# Editing a minibinder against 30S ribosomal protein S9

The target is 30S ribosomal protein S9 from an unclassified Candidatus Heimdallarchaeota archaeon.

Target sequence: MADKVFLTSGKRRTAVARARFIKSKQNSIIRINGVPINNIQPKFARIKMMEPLILLKDHYNNDLNVKIKVNGGGVVSQAEAVRIALARGLLKYLGLNEIRQIFDDYDRTMISGDVRRTESKKFGGRGARARYQKSYR

Starting binder: QSPEFFSPEQQRLRRAIEAAYEMAEELAELLREISPDDPEQREEIREYYEYLEEQAQRLQRRLARQ

Co-folded model of the target and the binder:
Amino acid sequence: MADKVFLTSGKRRTAVARARFIKSKQNSIIRINGVPINNIQPKFARIKMMEPLILLKDHYNNDLNVKIKVNGGGVVSQAEAVRIALARGLLKYLGLNEIRQIFDDYDRTMISGDVRRTESKKFGGRGARARYQKSYR
Amino acid sequence: QSPEFFSPEQQRLRRAIEAAYEMAEELAELLREISPDDPEQREEIREYYEYLEEQAQRLQRRLARQ
């Protein structure tokens, strides 16, 4: 029972978020540095932090208590770090490849967190195509 | 069970597109209401709005290829 706690983290620039997830049957709530997510200011940061919840509206039943501590960076970087930590936790909790696909299709950094590291193998496909198409020229 | 008319991927893309546009609409409303005295916050909101539009458009193009 008490061992059903899991942790995630998210980092964006110098902002670091660490999230603690506990399954709850009643009064589930998400808090960012002690503040309920619905009360976060400014509003645009609140929306950014809530993106994983909005994206998974049909999959997630709001049954987790989540405590997130974030520090470093500015308002935008902190919101992005929180977004990553929350997305990772929801993926871990729900456990479906479909969830990973939703996040990766929307923004591949949502789970990976590494903006510098793009998909390095995208260009390395075999030349199995009948017509070779290059968009570089 | 029998397949839907839309694949699981198509259904996921449609929901994500709707979510992105819903959030973009919230930001567009915020831009109309925010004080001219806060140009830095207005610029942050505009940049975020453009990001959401880009995600939605990218997903729409992928859906169209289905």

All structures and outcomes here are computed predictions, not experimental measurements.

## Variant 1: E44→D/Q55→F

The E44→D/Q55→F variant of the binder is predicted to lose much of its affinity. Both positions are on helix 2, where E44 rests against the target's F44 and V76, and Q55 against its Y106. The variant has no reliable modelled placement, so there are no new contacts to compare, and neither edit can be blamed alone. The starting design remains the parent.

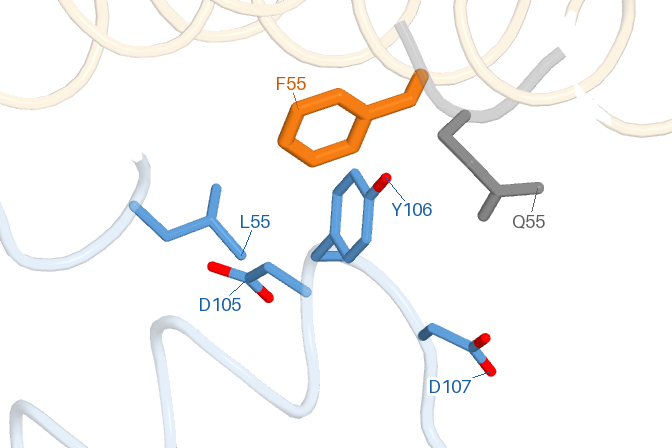
Q55→F near target L55, D105, Y106 and D107, with the old side chain gray, the new one orange and target residues blue. Only one of the repeated predictions is pictured each time, with dashes for its possible hydrogen bonds; only those that persist from model to model count as bonds in the text.

## Variant 2: A16→G

The model suggests that A16→G leaves affinity higher than before. On helix 1, A16 only grazes the target's L55, and glycine grazes both L55 and Y106. Binder R12 gains a salt bridge with target D105, while binder Y48 and Y51 lose hydrogen bonds to the target's K48 backbone and R83, respectively. Removing the methyl group may let the helix settle closer, although the contacts don't establish that. This becomes the parent.

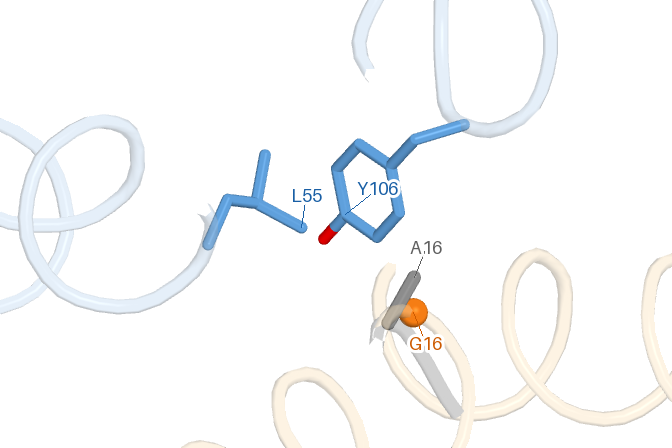
A16→G with target L55 and Y106.

## Variant 3: R15→H/A19→V

Introducing R15→H/A19→V into helix 1 sharply lowers predicted affinity. R15 hydrogen-bonds to the backbone of target I54, despite sitting near the like-charged K57. Histidine bonds to the L55 backbone instead and touches L55 and K57. Valine keeps A19's contacts with target I54 and L55 and adds Y106, which binder Q55 stops touching. Either edit could be responsible, and the parent stays.

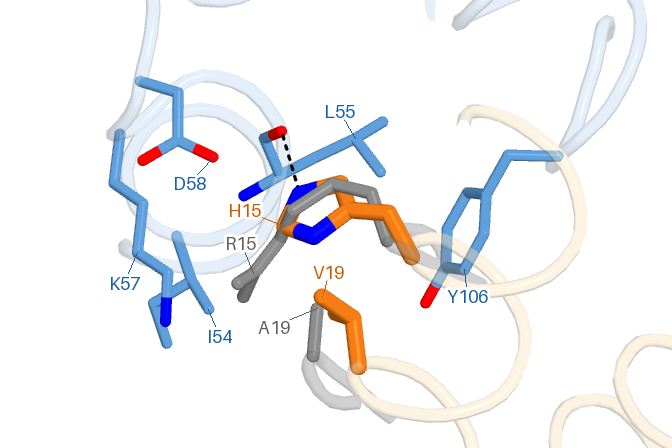
R15→H/A19→V with target I54, L55, K57, D58 and Y106.

## Variant 4: A19→V

The A19→V variant is predicted to lose a great deal of affinity, so valine suffices without the histidine. It again reaches past target I54 and L55 to Y106. On helix 2, Q55 trades its packing with Y106 for a backbone hydrogen bond, and Y48 replaces Q41 against target F44. My reading is that a branched side chain crowds a spot sized for alanine and disturbs the other helix.

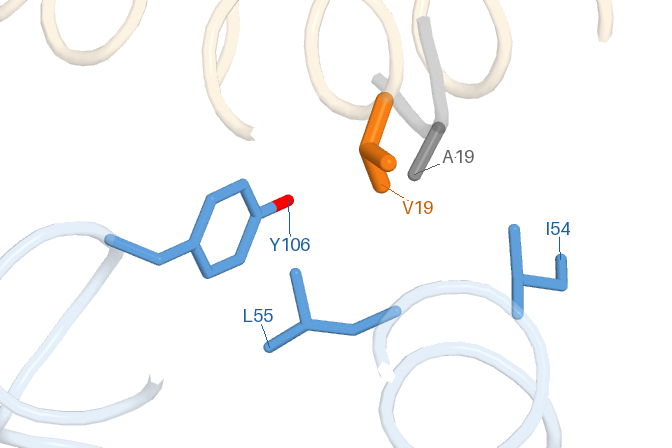
A19→V with target I54, L55 and Y106.

## Variant 5: R15→D/Q55→F

The model suggests that R15→D/Q55→F leaves affinity far below the parent's. R15 normally bonds to the target's I54 backbone and Q55 lies against Y106, but this variant can't be placed with confidence, so its contacts explain nothing. Both variants containing F55 behave this way. That casts suspicion on the rigid aromatic ring, though it is never tested alone.

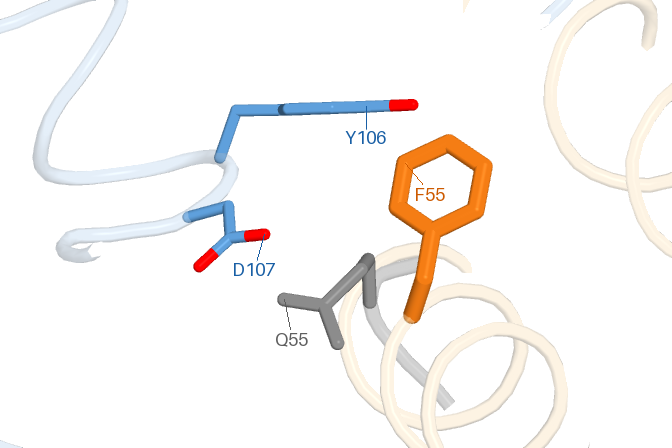
Q55→F with target Y106 and D107.

## Variant 6: I45→A/L59→G

Introducing I45→A/L59→G into helix 2 lowers predicted affinity. Alanine still touches target F44, but offers less nonpolar surface than isoleucine. Glycine gives up L59's contact with target D105, and binder A19 also leaves target L55. Thinner packing and a more flexible helix are plausible costs, which this pair can't separate.

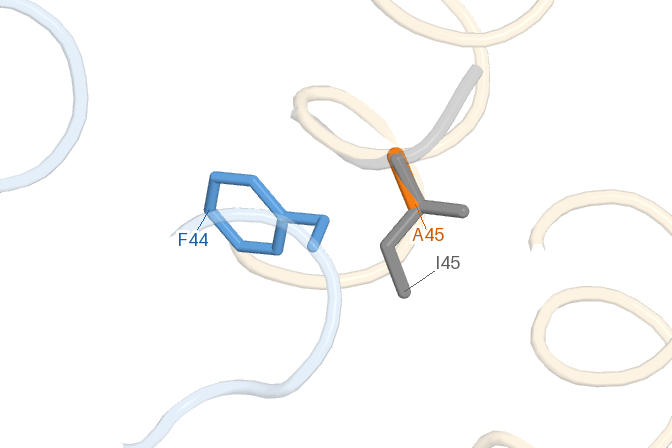
I45→A with target F44, the old binder superimposed on the new pose.

## Variant 7: Y48→E

The Y48→E variant is predicted to suffer a large loss of affinity. This helix 2 tyrosine lies against target I47, K48 and E51 and hydrogen-bonds to E51. Glutamate forms a salt bridge with K48, but loses I47 and puts a negative charge beside E51. Binder A19 and L30 also lose contact with target L55 and F44, respectively. One ion pair apparently can't replace the ring and its hydroxyl.

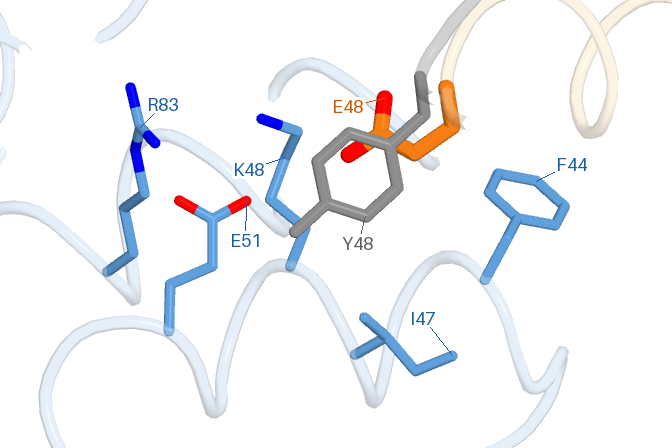
Y48→E with target F44, I47, K48, E51 and R83.

## Variant 8: Y51→E/R58→M

The model suggests that Y51→E/R58→M leaves affinity lower than before. On helix 2, Y51 touches and hydrogen-bonds to target D107, while R58 bonds to the backbone of D105 and Y106. Neither replacement keeps a stable contact. Glutamate is a poor partner for aspartate, and methionine's side chain can't donate hydrogen bonds, so both may contribute.

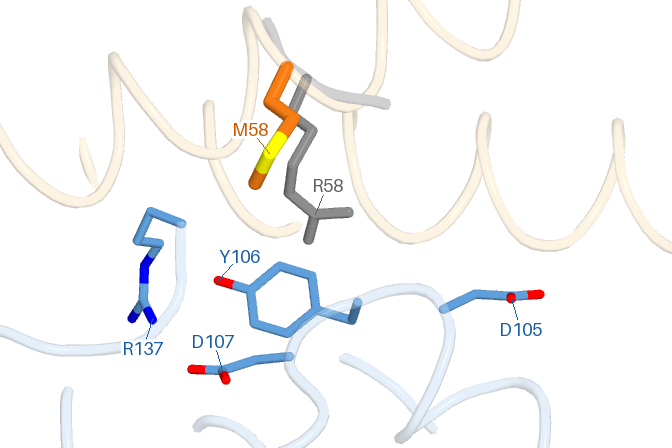
R58→M with target D105, Y106, D107 and R137.

## Variant 9: R12→K

Introducing R12→K lowers predicted affinity, even though the charge is unchanged. From helix 1, arginine contacts target Q101 and I102, hydrogen-bonds to Q101 and forms a salt bridge with D105. Lysine keeps I102 and the hydrogen bond and picks up E98, but loses the salt bridge. Arginine's longer reach and branched tip probably let it serve Q101 and D105 together.

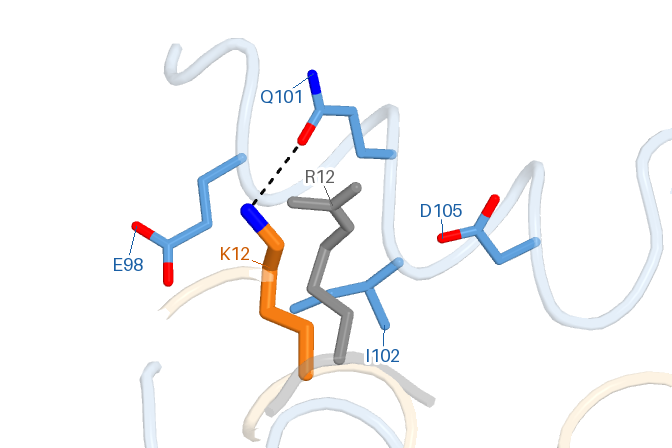
R12→K with target E98, Q101, I102 and D105.

## Variant 10: P39→S/E44→D

The P39→S/E44→D variant is predicted to gain affinity and becomes the parent. Position 39 on helix 2 has no lasting target contact either way, and D44 touches target F44 and V76 just as E44 does. The contacts therefore don't explain the gain, and neither edit can take sole credit. Since D44 is acceptable here, F55 looks the likelier problem in variant 1.

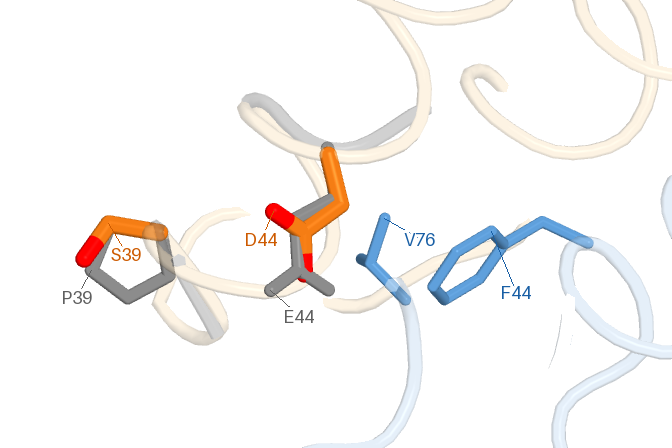
P39→S/E44→D with target F44 and V76.

## Variant 11: A19→V/Q55→R

The model suggests that A19→V/Q55→R leaves affinity below the new parent's. Valine extends position 19's contact from target L55 to I54 and Y106. R55 keeps Y106, adds a hydrogen bond to it and forms salt bridges with target E51 and D107, though near the positive R83. Meanwhile, binder M23 loses target I54, and Y48 shifts from I47 to F44. The new ion pairs may only partly offset the valine's crowding.

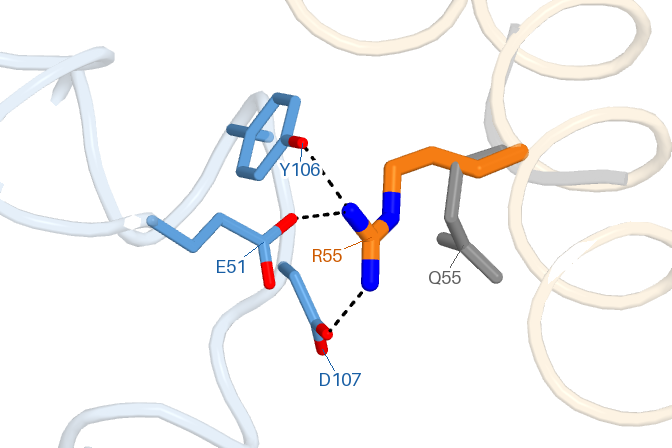
Q55→R with target E51, Y106 and D107, the old binder superimposed on the new pose.

## Variant 12: E25→A

Introducing E25→A leaves predicted affinity about where it is. Neither side chain at this helix 1 position holds a contact with the target, and alanine suits a helix, so little change makes sense. The edit isn't carried forward.

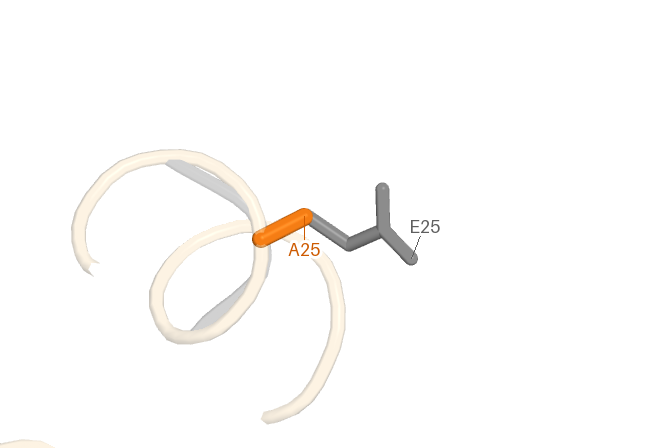
E25→A, with no target residue near enough to draw.

## Variant 13: Q41→E/Q55→R

The Q41→E/Q55→R variant is predicted to keep roughly the same affinity. On helix 2, glutamate touches target F44 as glutamine does. R55 keeps the Y106 contact and bonds to its backbone, while binder R58 loses its own bond there. That looks like an even exchange, and the salt bridges of variant 11 don't appear. The parent stays.

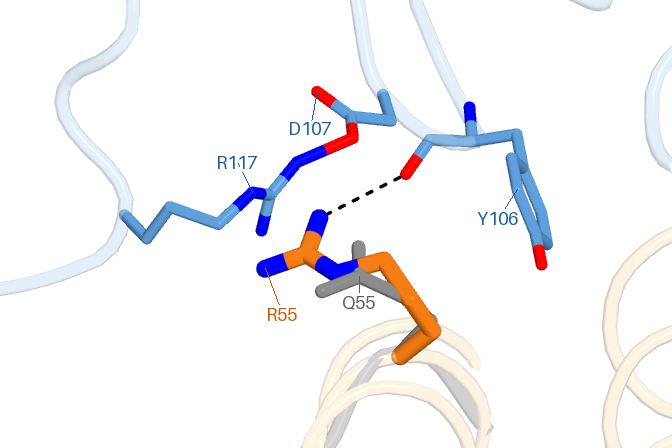
Q55→R with target Y106, D107 and R117.

## Variant 14: L27→V

The model suggests that L27→V leaves affinity lower than before. Leucine reaches from helix 1 to the ring of target F44, whereas the shorter valine only brushes I47. Binder R15 swaps its I54 backbone bond for a salt bridge with target D58, and binder E22 pairs with target K57. These ion pairs seem not to repay the lost hydrophobic contact.

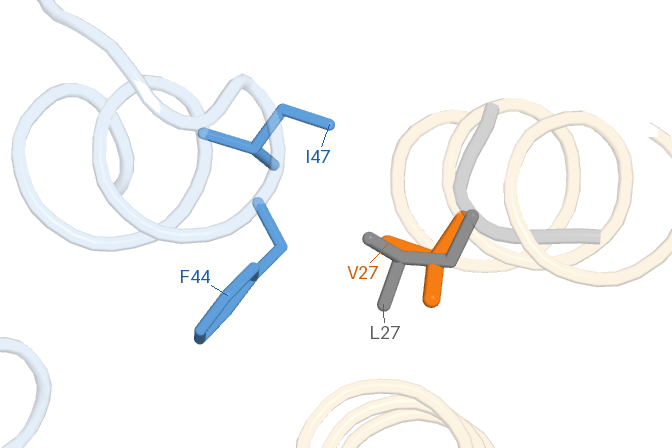
L27→V with target F44 and I47.

## Variant 15: M23→I/Q55→R

Introducing M23→I/Q55→R lowers predicted affinity. M23 on helix 1 spans target I47, E51 and I54, and isoleucine keeps only the last two. R55 touches Y106 and bonds to its backbone, while binder R15 again moves to target D58. Because R55 is tolerated in variant 13, I suspect the loss of methionine's flexible reach, although that edit isn't isolated.

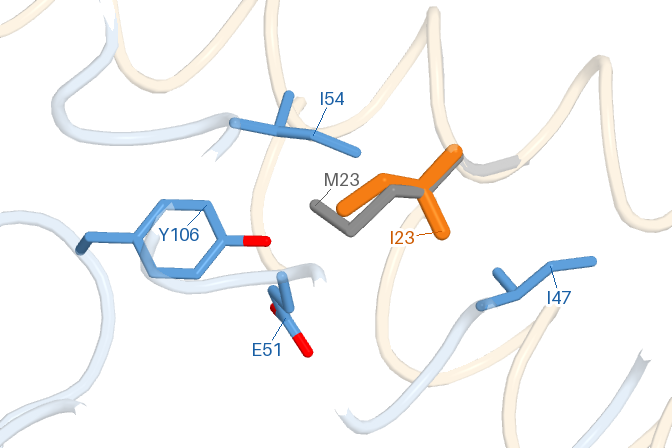
M23→I with target I47, E51, I54 and Y106, the old binder superimposed on the new pose.

## Variant 16: E26→R/Y48→W

The E26→R/Y48→W variant is predicted to lose much of its affinity. On helix 1, E26 only skims target K43 and I47, while arginine settles against I47. Tryptophan keeps tyrosine's contacts with target I47 and K48 but loses E51, hydrogen bond included, and binder D44 leaves target V76. The missing hydroxyl may matter, but so may a new positive charge in the region of K43.

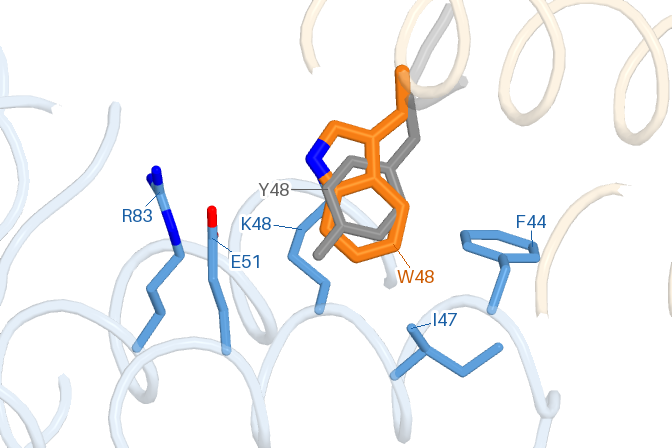
Y48→W with target F44, I47, K48, E51 and R83.

## Variant 17: Y48→V

The model suggests that Y48→V leaves affinity far lower than before. Valine touches only target V76, abandoning I47, K48 and E51. Binder R15 and E26 gain salt bridges with target D58 and K43, without rescuing the prediction. All three replacements for Y48 lose its hydrogen bond to E51, which suggests that the site needs tyrosine's shape and hydroxyl together.

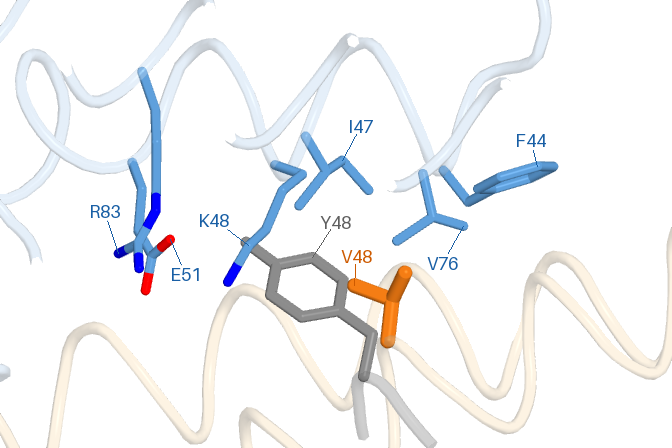
Y48→V with target F44, I47, K48, E51, V76 and R83.

## Variant 18: R15→H/A19→V

Introducing R15→H/A19→V into the current parent sharply lowers predicted affinity, as it does in variant 3. Histidine again moves the backbone bond from target I54 to L55, and valine touches I54, L55 and Y106. Binder Y48 shifts toward target F44 and loses its packing with I47 and E51. Extra bulk at position 19 seems once more to unsettle helix 2.

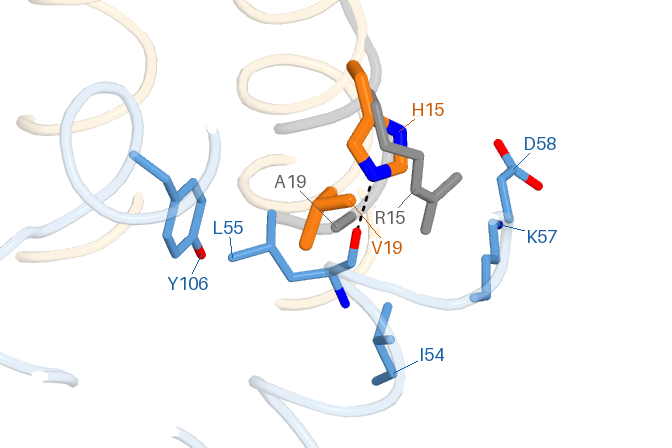
R15→H/A19→V with target I54, L55, K57, D58 and Y106.

## Variant 19: Q55→S

The Q55→S variant is predicted to lose a great deal of affinity. Serine still touches target Y106, and binder E26 gains a salt bridge with target K43, so the contacts don't account for the drop. Taken with the phenylalanine and arginine variants, this hints that position 55 needs a long, flexible, polar side chain.

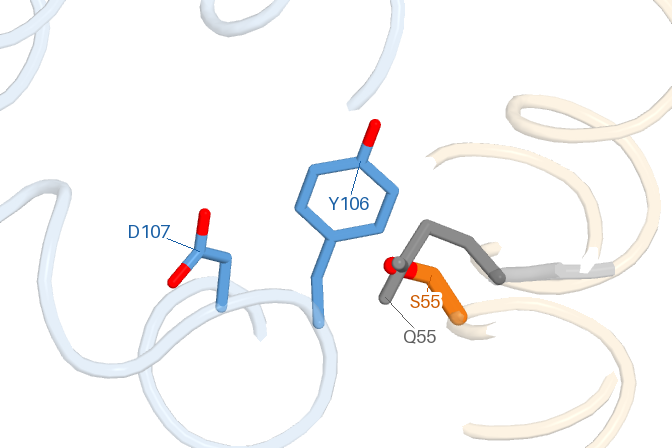
Q55→S with target Y106 and D107.

## The resulting design

The best design overall is variant 10, carrying A16→G/P39→S/E44→D. It has a confidently modelled interface and higher predicted affinity than the starting binder.

Final binder: QSPEFFSPEQQRLRRGIEAAYEMAEELAELLREISPDDSEQREDIREYYEYLEEQAQRLQRRLARQ

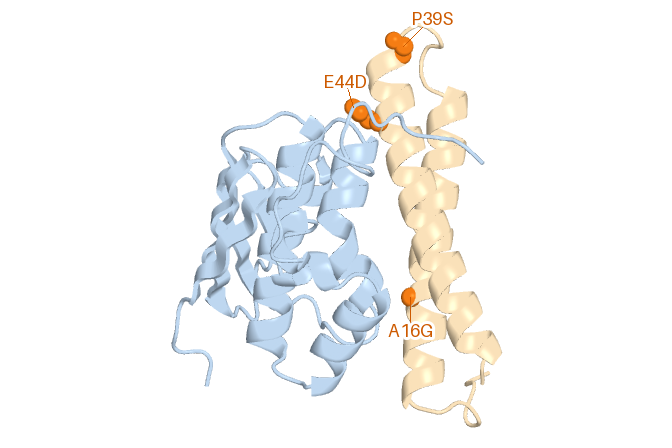
The final complex, with the target pale blue, the binder pale orange and side chains that differ from the start as orange spheres.

## What this target wants from a binder

The predictions favor tyrosine at binder position 48, covering target I47 and K48 and hydrogen-bonding to E51. Around it they favor nonpolar side chains with enough reach: L27 against target F44 and, less certainly, I45 on the same ring and M23 across I47 and I54. Facing target L55 and Y106, they favor very small residues, G16 and A19.

Along the target's stretch from Q101 to D107, the predictions favor arginine at position 12 and a long polar residue at 55, either glutamine or possibly arginine. Y51, R58 and L59 also look worth keeping, though their evidence comes from paired edits. S39 and D44 are favored as a pair, and position 25 tolerates alanine.

The predictions argue against replacing Y48, putting valine at 19, shortening R12, L27 or Q55, and probably against phenylalanine at 55. Several variants gain salt bridges while losing predicted affinity, so new ion pairs look like a poor trade for a close fit.